# Fitting a minibinder to an actinomycete amidohydrolase

The target is an amidohydrolase family protein from Actinomycetes, possibly a single domain of it. Its binding site combines helices bearing aromatic and aliphatic side chains with loops rich in charged residues.

Target sequence: MSAYEWLRPSAKEFIGWDVDVLYGPWPRHHRDIGLAEVRARLGRSPVASALALSTRGPLYDDGEGNAETVRDLADCPELLPVGTIDVRDALTAQDRLDELAVAKVRFLRLFTTEQMAEPGFPGYRRVVSLALERGLTLLHDGDPRRFGPPLMGLGADVLFLDLHAYLLADFLLMAREEPGFRATTRMLSGPDSIERVVETVGPRHLVFGSRTPFMDISPQTLRLRYADITDDDRAAIATKNVEELLA

The starting binder is a helical, 94-residue miniprotein: KEEKSLEAFAEENGKSKEGKYALAIIYLALELYLSEDTDFEFDEKFLAELGKALKKTLTKDELKEALKILNEGDREAFAKAVAFNVIKNYQENQ

Here is the predicted structure of the unmutated complex.
């Protein structure tokens, strides 16, 4: 029996929101994984709804990517659009953020790694300041040890997308002081990483985010489903923490 | 010998320290096996964490065999070898 046949995760829904979904081409891929295929993969999983965006924004133009995302997802009731801003084009970011507000976009995804941004760069700080002034929740790539500290003390709602198990202590130190700092469980690969977050700072600091389609969602869903935490805490991470942000 | 599904194993063994460790290794191996569909690049720190977990869970001979398979580039065979041996070793020690 193949590993795929032996591993048949239930598609019975238990994850209300996946915050980290992309569709379209990506530089390290030989092929384009389009919206239809991404929707099919999510539909075979226990995920009910997701925050998603087109890779056209970070790879080509943020305004055109945002327009494409809003247009494409208008007919996808299980998907909500996420906006993006190229931090290297910060002088005119206000207009593009205002366009996101017109489209009722509530989440802003940053691609600091692809844009070679540093936390001290004026363009990065301007985009962040403008986004926070508009009440946007940040979906933040990169190392939270580098990008977390400059966001502390600002009342920010931040979903750190690249927290790894080996960075956990530094994240916990920040989370103790920042009720709005959250991280996805994607890379919390240690045997008790999720349990340690819940025990130390509480379940409010985690959300589910898979990086579909670029990482496989199955082992990530199993890691959350069978984590040694209460059902209430699992529901917070899987669903209710994102619902609070959407309220 | 009949083999329970991974979900049945996780449900039965996910609360003990040894079961959590076994599951962490299995999930890491499956992520690596399945990455052929996602074009994901595992960084050096991810691979180091996997190596530490393997050393704590597999016998010396099982680790040597798994590393040989991984060095030959057969991610599916690596994932199968790791998952089956981790489950076997866990069950034999219960």
């Amino acid at each position: 029996m193949s590993a795929y046949e032996w591993l048949r995760p239930s598609a019975k829904e238990f994850i209300g929101w996946d915050v980290d979904v992309l569709y379209g081409p990506w530089p390290r891929h030989h092929r384009d994984i389009g919206l239809a295929e991404v929707r099919a993969r999510l539909g075979r999983s226990p995920v009910a709804s997701a925050l998603a965006l087109s890779t056209r924004g970070p790879l080509y133009d943020d305004g055109e990517g945002n327009a494409e995302t809003v247009r494409d997802l208008a007919d996808c009731p299980e998907l909500l659009p996420v906006g993006t801003i190229d931090v290297r084009d910060a002088l005119t970011a206000q207009d593009r953020l205002d366009e996101l507000a017109v489209a009722k976009v509530r989440f802003l995804r940053l691609f600091t790694t692809e844009q070679m941004a540093e936390p001290g760069f004026p363009g990065y700080r301007r985009v962040v300041s403008l986004a926070l002034e508009r009440g946007l929740t940040l979906l933040h790539d990169g190392d939270p040890r580098r990008f977390g500290p400059p966001l502390m003390g600002l009342g920010a709602d931040v979903l750190f997308l690249d927290l790894h198990a080996y960075l956990l202590a530094d994240f916990l130190l920040m989370a103790r002081e920042e009720p709005g700092f959250r991280a996805t469980t994607r890379m919390l690969s240690g045997p008790d990483s999720i349990e340690r977050v819940v025990e130390t700072v509480g379940p409010r600091h985690l959300v589910f985010g898979s990086r579909t389609p670029f990482m496989d969602i199955s082992p990530q869903t199993l890691r959350l489903r069978y984590a040694d935490i209460t059902d209430d805490d699992r529901a917070a991470i899987a669903t209710k923490n994102v619902e609070e942000l959407l309220a | 010998k009949e083999e329970k599904s991974l979900e049945a194993f996780a449900e039965e063994n996910g609360k003990s320290k040894e079961g959590k460790y076994a599951l962490a290794i299995i999930y890491l191996a499956l992520e690596l096996y399945l990455s052929e569909d996602t074009d994901f690049e595992f960084d050096e720190k991810f691979l180091a964490e996997l190596g530490k977990a393997l050393k704590k869970t597999l016998t010396k001979d099982e680790l040597k065999e798994a590393l040989k398979i991984l060095n030959e580039g057969d991610r599916e065979a690596f994932a199968k070898a790791v998952a089956f041996n981790v489950i076997k070793n866990y069950q034999e020690n219960q």

All structures and effects on binding here are computed, not measured. Each variant is compared with the working design, the best so far, and mutations are always in the binder.

## 1. What does shortening an acid with Glu31Asp do?

Glu31, in helix 2, rests against target Met215 and Pro219 and hydrogen-bonds to the backbone of Asp216. The mutation is predicted to stabilize the complex and is kept. Asp31 trades that hydrogen bond for a salt bridge to target Arg223, suggesting that the shorter side chain places its charge better.

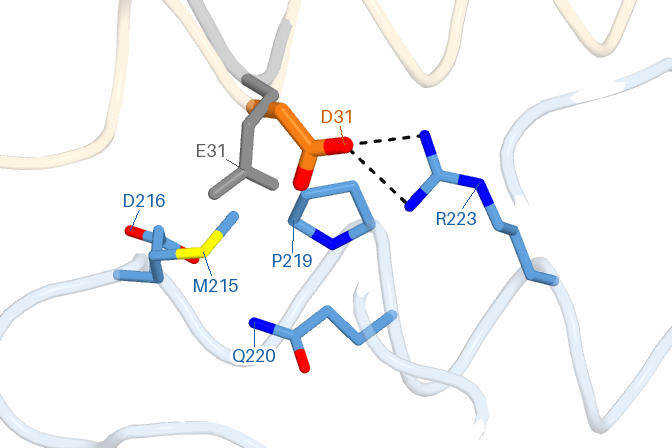
Glu31Asp (old side chain gray, new orange) beside target Met215, Asp216, Pro219 and Arg223 (blue). Only one of the repeated predictions is pictured each time, with dashes for its possible hydrogen bonds; only those that persist from model to model count as bonds in the text.

## 2. Does Glu3Tyr suit the N-terminal loop?

Glu3 has no lasting contact with the target. With tyrosine, the design is more likely to bind, by the model, so Tyr3 stays. Its backbone hydrogen-bonds to target Trp6, while binder Glu76 gains a salt bridge to target Arg8. The benefit may come from how the loop settles.

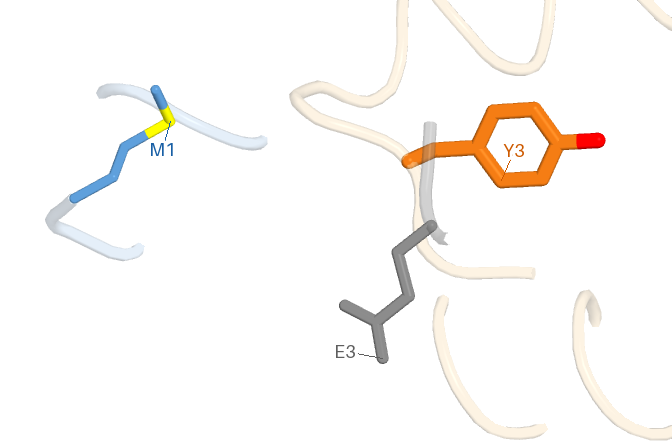
Glu3Tyr with target Met1.

## 3. How do Ala10Gly and Glu36Asp fare together?

Ala10, in helix 1, leans on target Tyr226. Loop residue Glu36 pairs with target Arg41 and meets Phe214 through packing and a backbone hydrogen bond. This variant is predicted to destabilize the complex severely and is dropped.

Gly10 hardly reaches Tyr226, and Asp36 leaves Phe214 and switches to target Arg31. Lost packing and glycine's tendency to loosen helices are plausible causes, though neither mutation is tested alone.

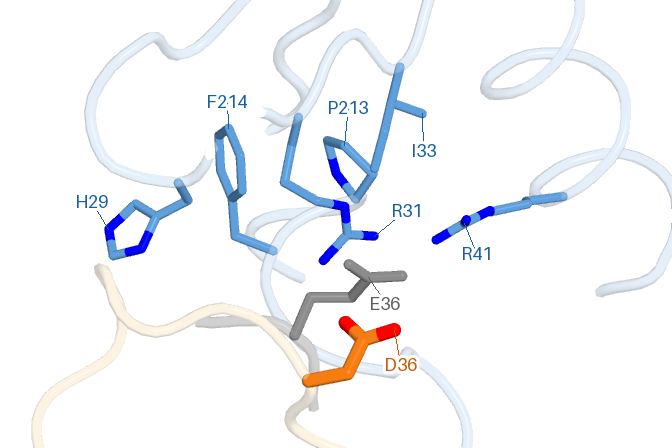
Glu36Asp among target His29, Arg31, Arg41 and Phe214.

## 4. What follows the charge reversal Lys80Asp?

Lys80, in helix 5, lies across target Ala3, Trp6 and Leu7. By the model, the variant is less likely to bind, so lysine remains. Asp80 reaches only Ala3, probably because it lacks the long hydrocarbon stem that lets lysine cover this nonpolar patch.

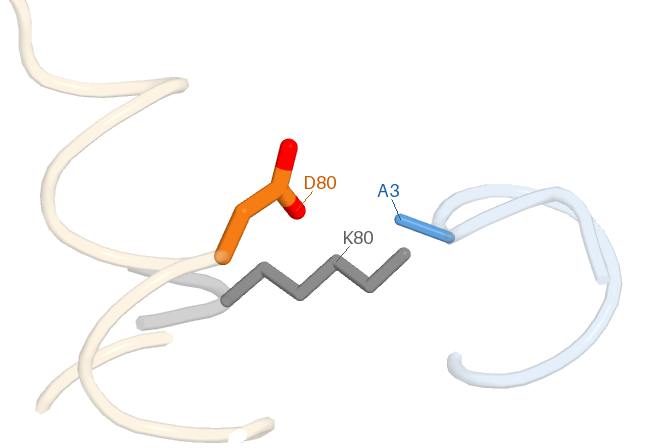
Lys80Asp near target Ala3, with the old binder overlaid on the new pose.

## 5. Does removing a ring with Phe42Gly matter?

Loop residue Phe42 only grazes target Tyr166 and Met187. Predicted stability is about the same, and the mutation is not adopted. Gly42 brushes target His164, while binder Phe46 picks up Met187. The ring apparently adds little at this stage.

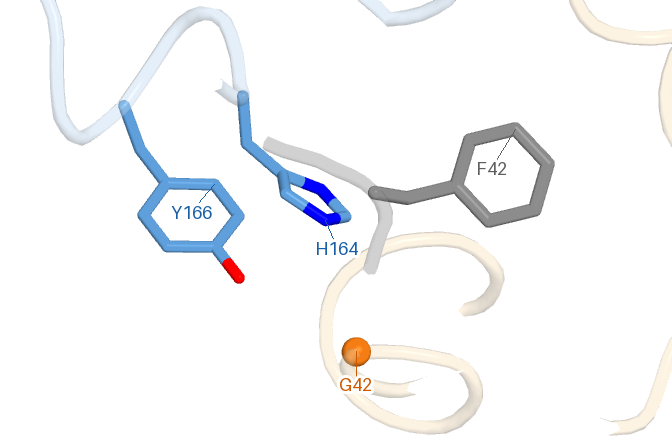
Phe42Gly near target His164 and Tyr166, with the old binder overlaid on the new pose.

## 6. What happens when Lys4Gln removes a charge?

Lys4, in the N-terminal loop, skims target Met1 and Trp6. The model finds binding about equally likely, and lysine stays. Gln4 makes the same faint contacts, suggesting that the charge matters little.

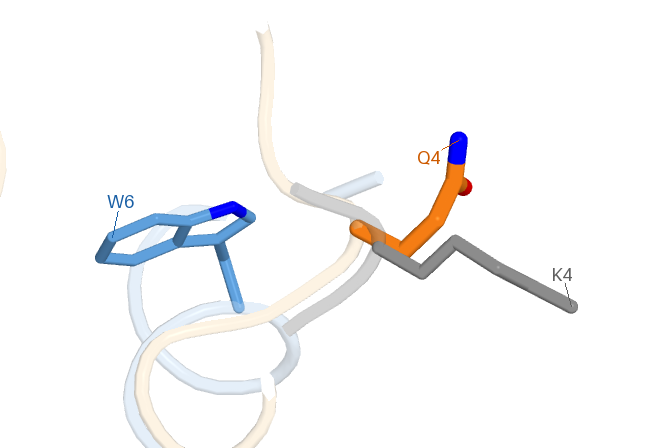
Lys4Gln beside target Trp6.

## 7. What comes of pairing Lys20Gln with Phe40Glu?

Lys20, in helix 2, touches target Pro191 and forms a salt bridge with Asp228. Loop residue Phe40 sits against target Met187 and Met215. The pair is predicted to destabilize the complex and is set aside.

Gln20 loses the salt bridge, while Glu40 leaves the methionines to pair with target Arg28. Either loss could outweigh the new ion pair.

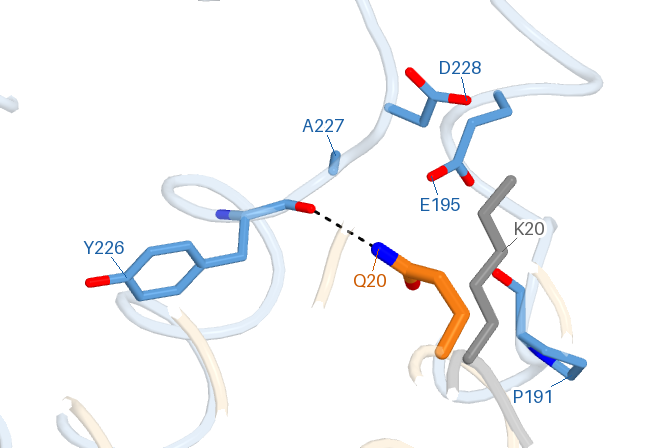
Lys20Gln with target Pro191, Glu195 and Asp228.

## 8. How does the interface respond to Glu11Phe and Phe84Tyr?

Glu11, in helix 1, contacts target Tyr226, and Phe84, in helix 5, contacts target Trp6. Computed stability hardly moves, so neither mutation is retained. Phe11 still meets Tyr226, whereas Tyr84 has no consistent partner. The effects may both be small, or may cancel.

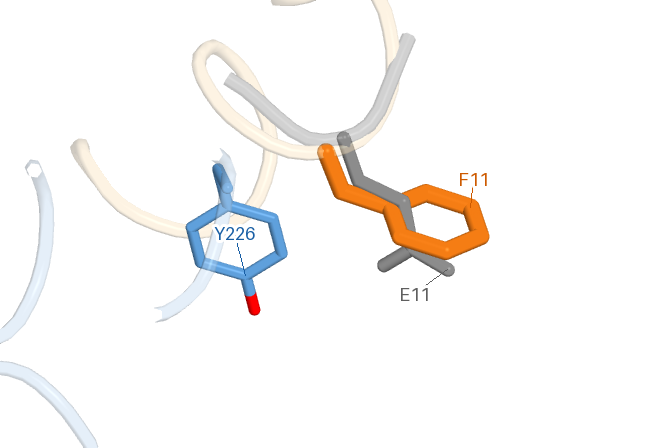
Glu11Phe beside target Tyr226.

## 9. What do Leu30Met and Glu76Ala change?

Leu30, in helix 2, touches target Leu7 and Pro219. Glu76, in helix 5, lies against target Tyr4 and pairs with Arg8. Together the mutations are predicted to stabilize the complex, and both enter the working design.

Met30 keeps leucine's partners and adds target Ser218 and Leu222. Ala76 gives up the salt bridge but fits against target Ala3 and Tyr4. Better nonpolar packing is a likely reason, with each mutation's share unknown.

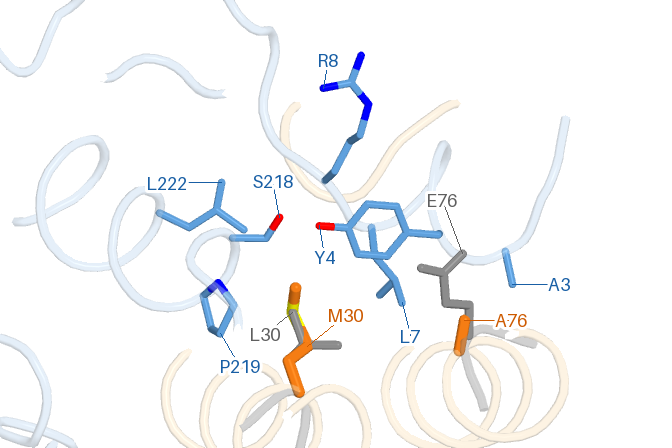
Leu30Met and Glu76Ala with target Ala3, Tyr4, Leu7, Arg8, Ser218, Pro219 and Leu222.

## 10. Do Tyr27His and Glu41Tyr shift the balance?

Tyr27, in helix 2, rests on target Leu222 and Arg223. Loop residue Glu41 forms salt bridges with target Arg186 and Arg211 and touches Met215. The variant is about as likely to bind, by the model, and is not kept.

His27 adds target Pro219, and Tyr41 settles against target His164 and Met187. New packing may offset the lost salt bridges.

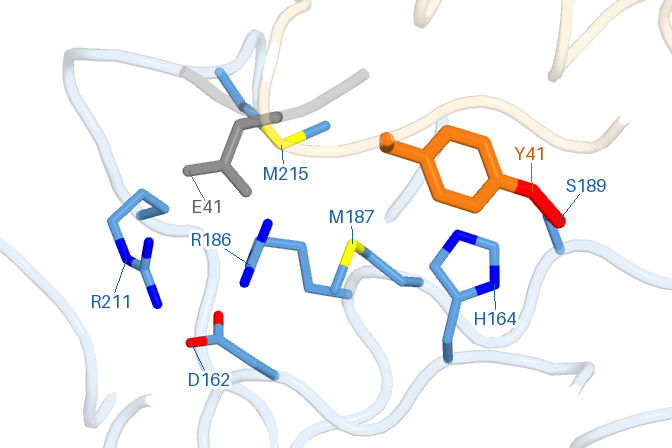
Glu41Tyr among target His164, Arg186, Met187, Arg211 and Met215.

## 11. What does adding a side chain with Gly14Ser do?

Gly14, in the loop after helix 1, scarcely contacts target Tyr226. Predicted stability stays level, and glycine remains. Ser14 does lie against the ring, but this small contact seems to count for little.

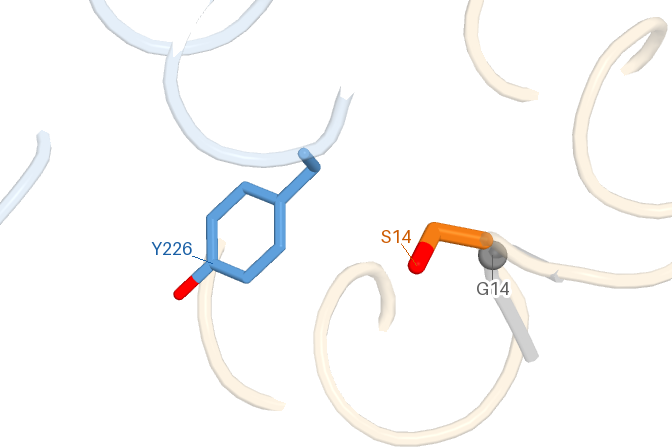
Gly14Ser beside target Tyr226.

## 12. Does Lys4Glu make a difference?

Lys4 now hydrogen-bonds through its backbone to target Trp6. Reversing its charge leaves modelled binding essentially unchanged, so the working design stands. Glu4 makes the same bond, which needs no particular side chain, consistent with the earlier glutamine result.

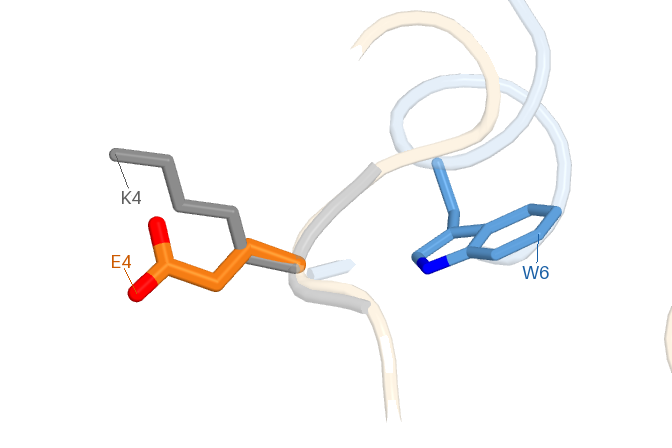
Lys4Glu beside target Trp6.

## 13. How do the acids of Tyr21Glu and Phe46Glu compare with rings?

Tyr21, in helix 2, sits on target Pro191, while Phe46, in helix 3, only brushes target Met187. The model makes this variant more likely to bind, and both mutations carry forward.

Glu21 still touches Pro191. Glu46 hydrogen-bonds to target His164 and lies against Tyr166. These polar rings may suit an acid, although position 21 or packing shifts elsewhere could also contribute.

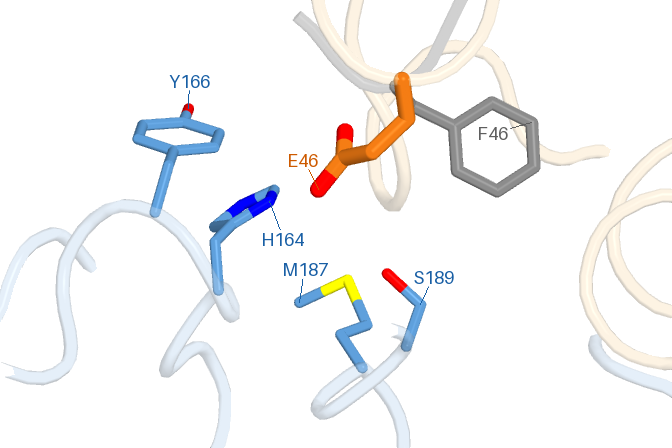
Phe46Glu with target His164, Tyr166, Met187 and Ser189.

## 14. What is the effect of Asp43Arg?

Loop residue Asp43 touches target Tyr166 and hydrogen-bonds to it. The complex is predicted to be about as stable, and aspartate stays. Arg43 sits near the similarly charged target Arg186, and binder Glu41 loses its salt bridges. Glu41 also escapes a close approach to target Asp162, but the contacts do not fully explain the neutral result.

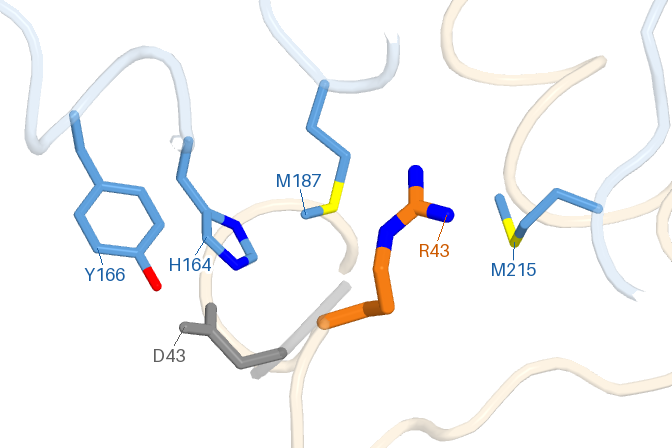
Asp43Arg among target His164, Tyr166, Met187 and Met215.

## 15. How does the loop take Asp39Ser?

Asp39 makes only glancing contact with target Arg28. Serine is predicted to destabilize the complex and is rejected. Ser39 grazes the same arginine, while binder Tyr27 loses target Pro219. Weaker long-range attraction is possible, but the local contacts offer no clear explanation.

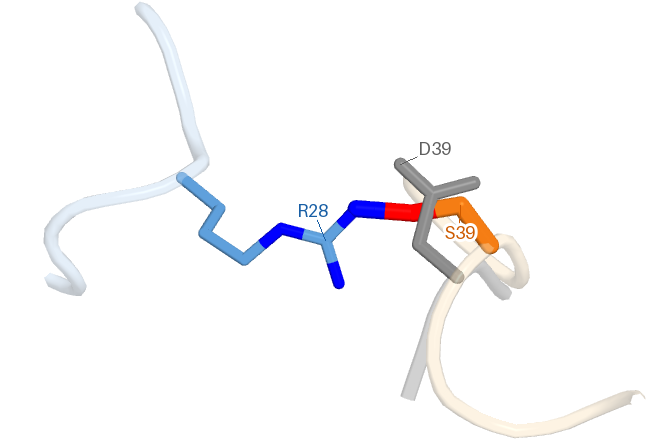
Asp39Ser beside target Arg28.

## What does this target want from a binder?

The best design is variant 13, which carries Glu3Tyr, Tyr21Glu, Leu30Met, Glu31Asp, Phe46Glu and Glu76Ala. By the model, it is far more likely to bind than the start, and its interface is predicted with confidence.

Final sequence: KEYKSLEAFAEENGKSKEGKEALAIIYLAMDLYLSEDTDFEFDEKELAELGKALKKTLTKDELKEALKILNEGDRAAFAKAVAFNVIKNYQENQ

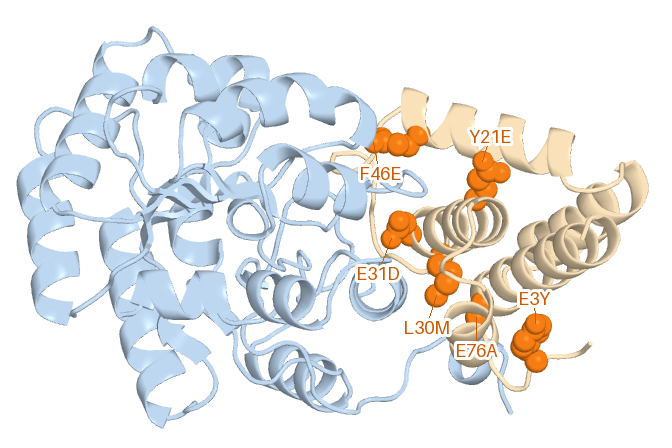
The final complex, with the target pale blue, the binder pale orange and side chains that differ from the start as orange spheres.

The predictions favor nonpolar cover for the target's N-terminal helix, supplied by binder Leu6, Met30, Ala76 and the stem of Lys80. Nearby, tyrosine is preferred to glutamate at position 3. Binder Glu7, Ala10 and Tyr27 line the target helix bearing Leu222 and Tyr226.

They also favor well-placed charges: binder Asp31 facing target Arg223, Lys20 facing Asp228, and Glu46 beside His164 and Tyr166, although the last two are tested only in double mutations. Positions 4, 14, 42 and 43 tolerate the replacements tried.

The model argues against a short acid at 80 and serine in place of the acid at 39. It also disfavors losing Lys20 and Phe40 together and, most strongly, shortening both Ala10 and Glu36, which weakens their contact with target Tyr226 and Phe214.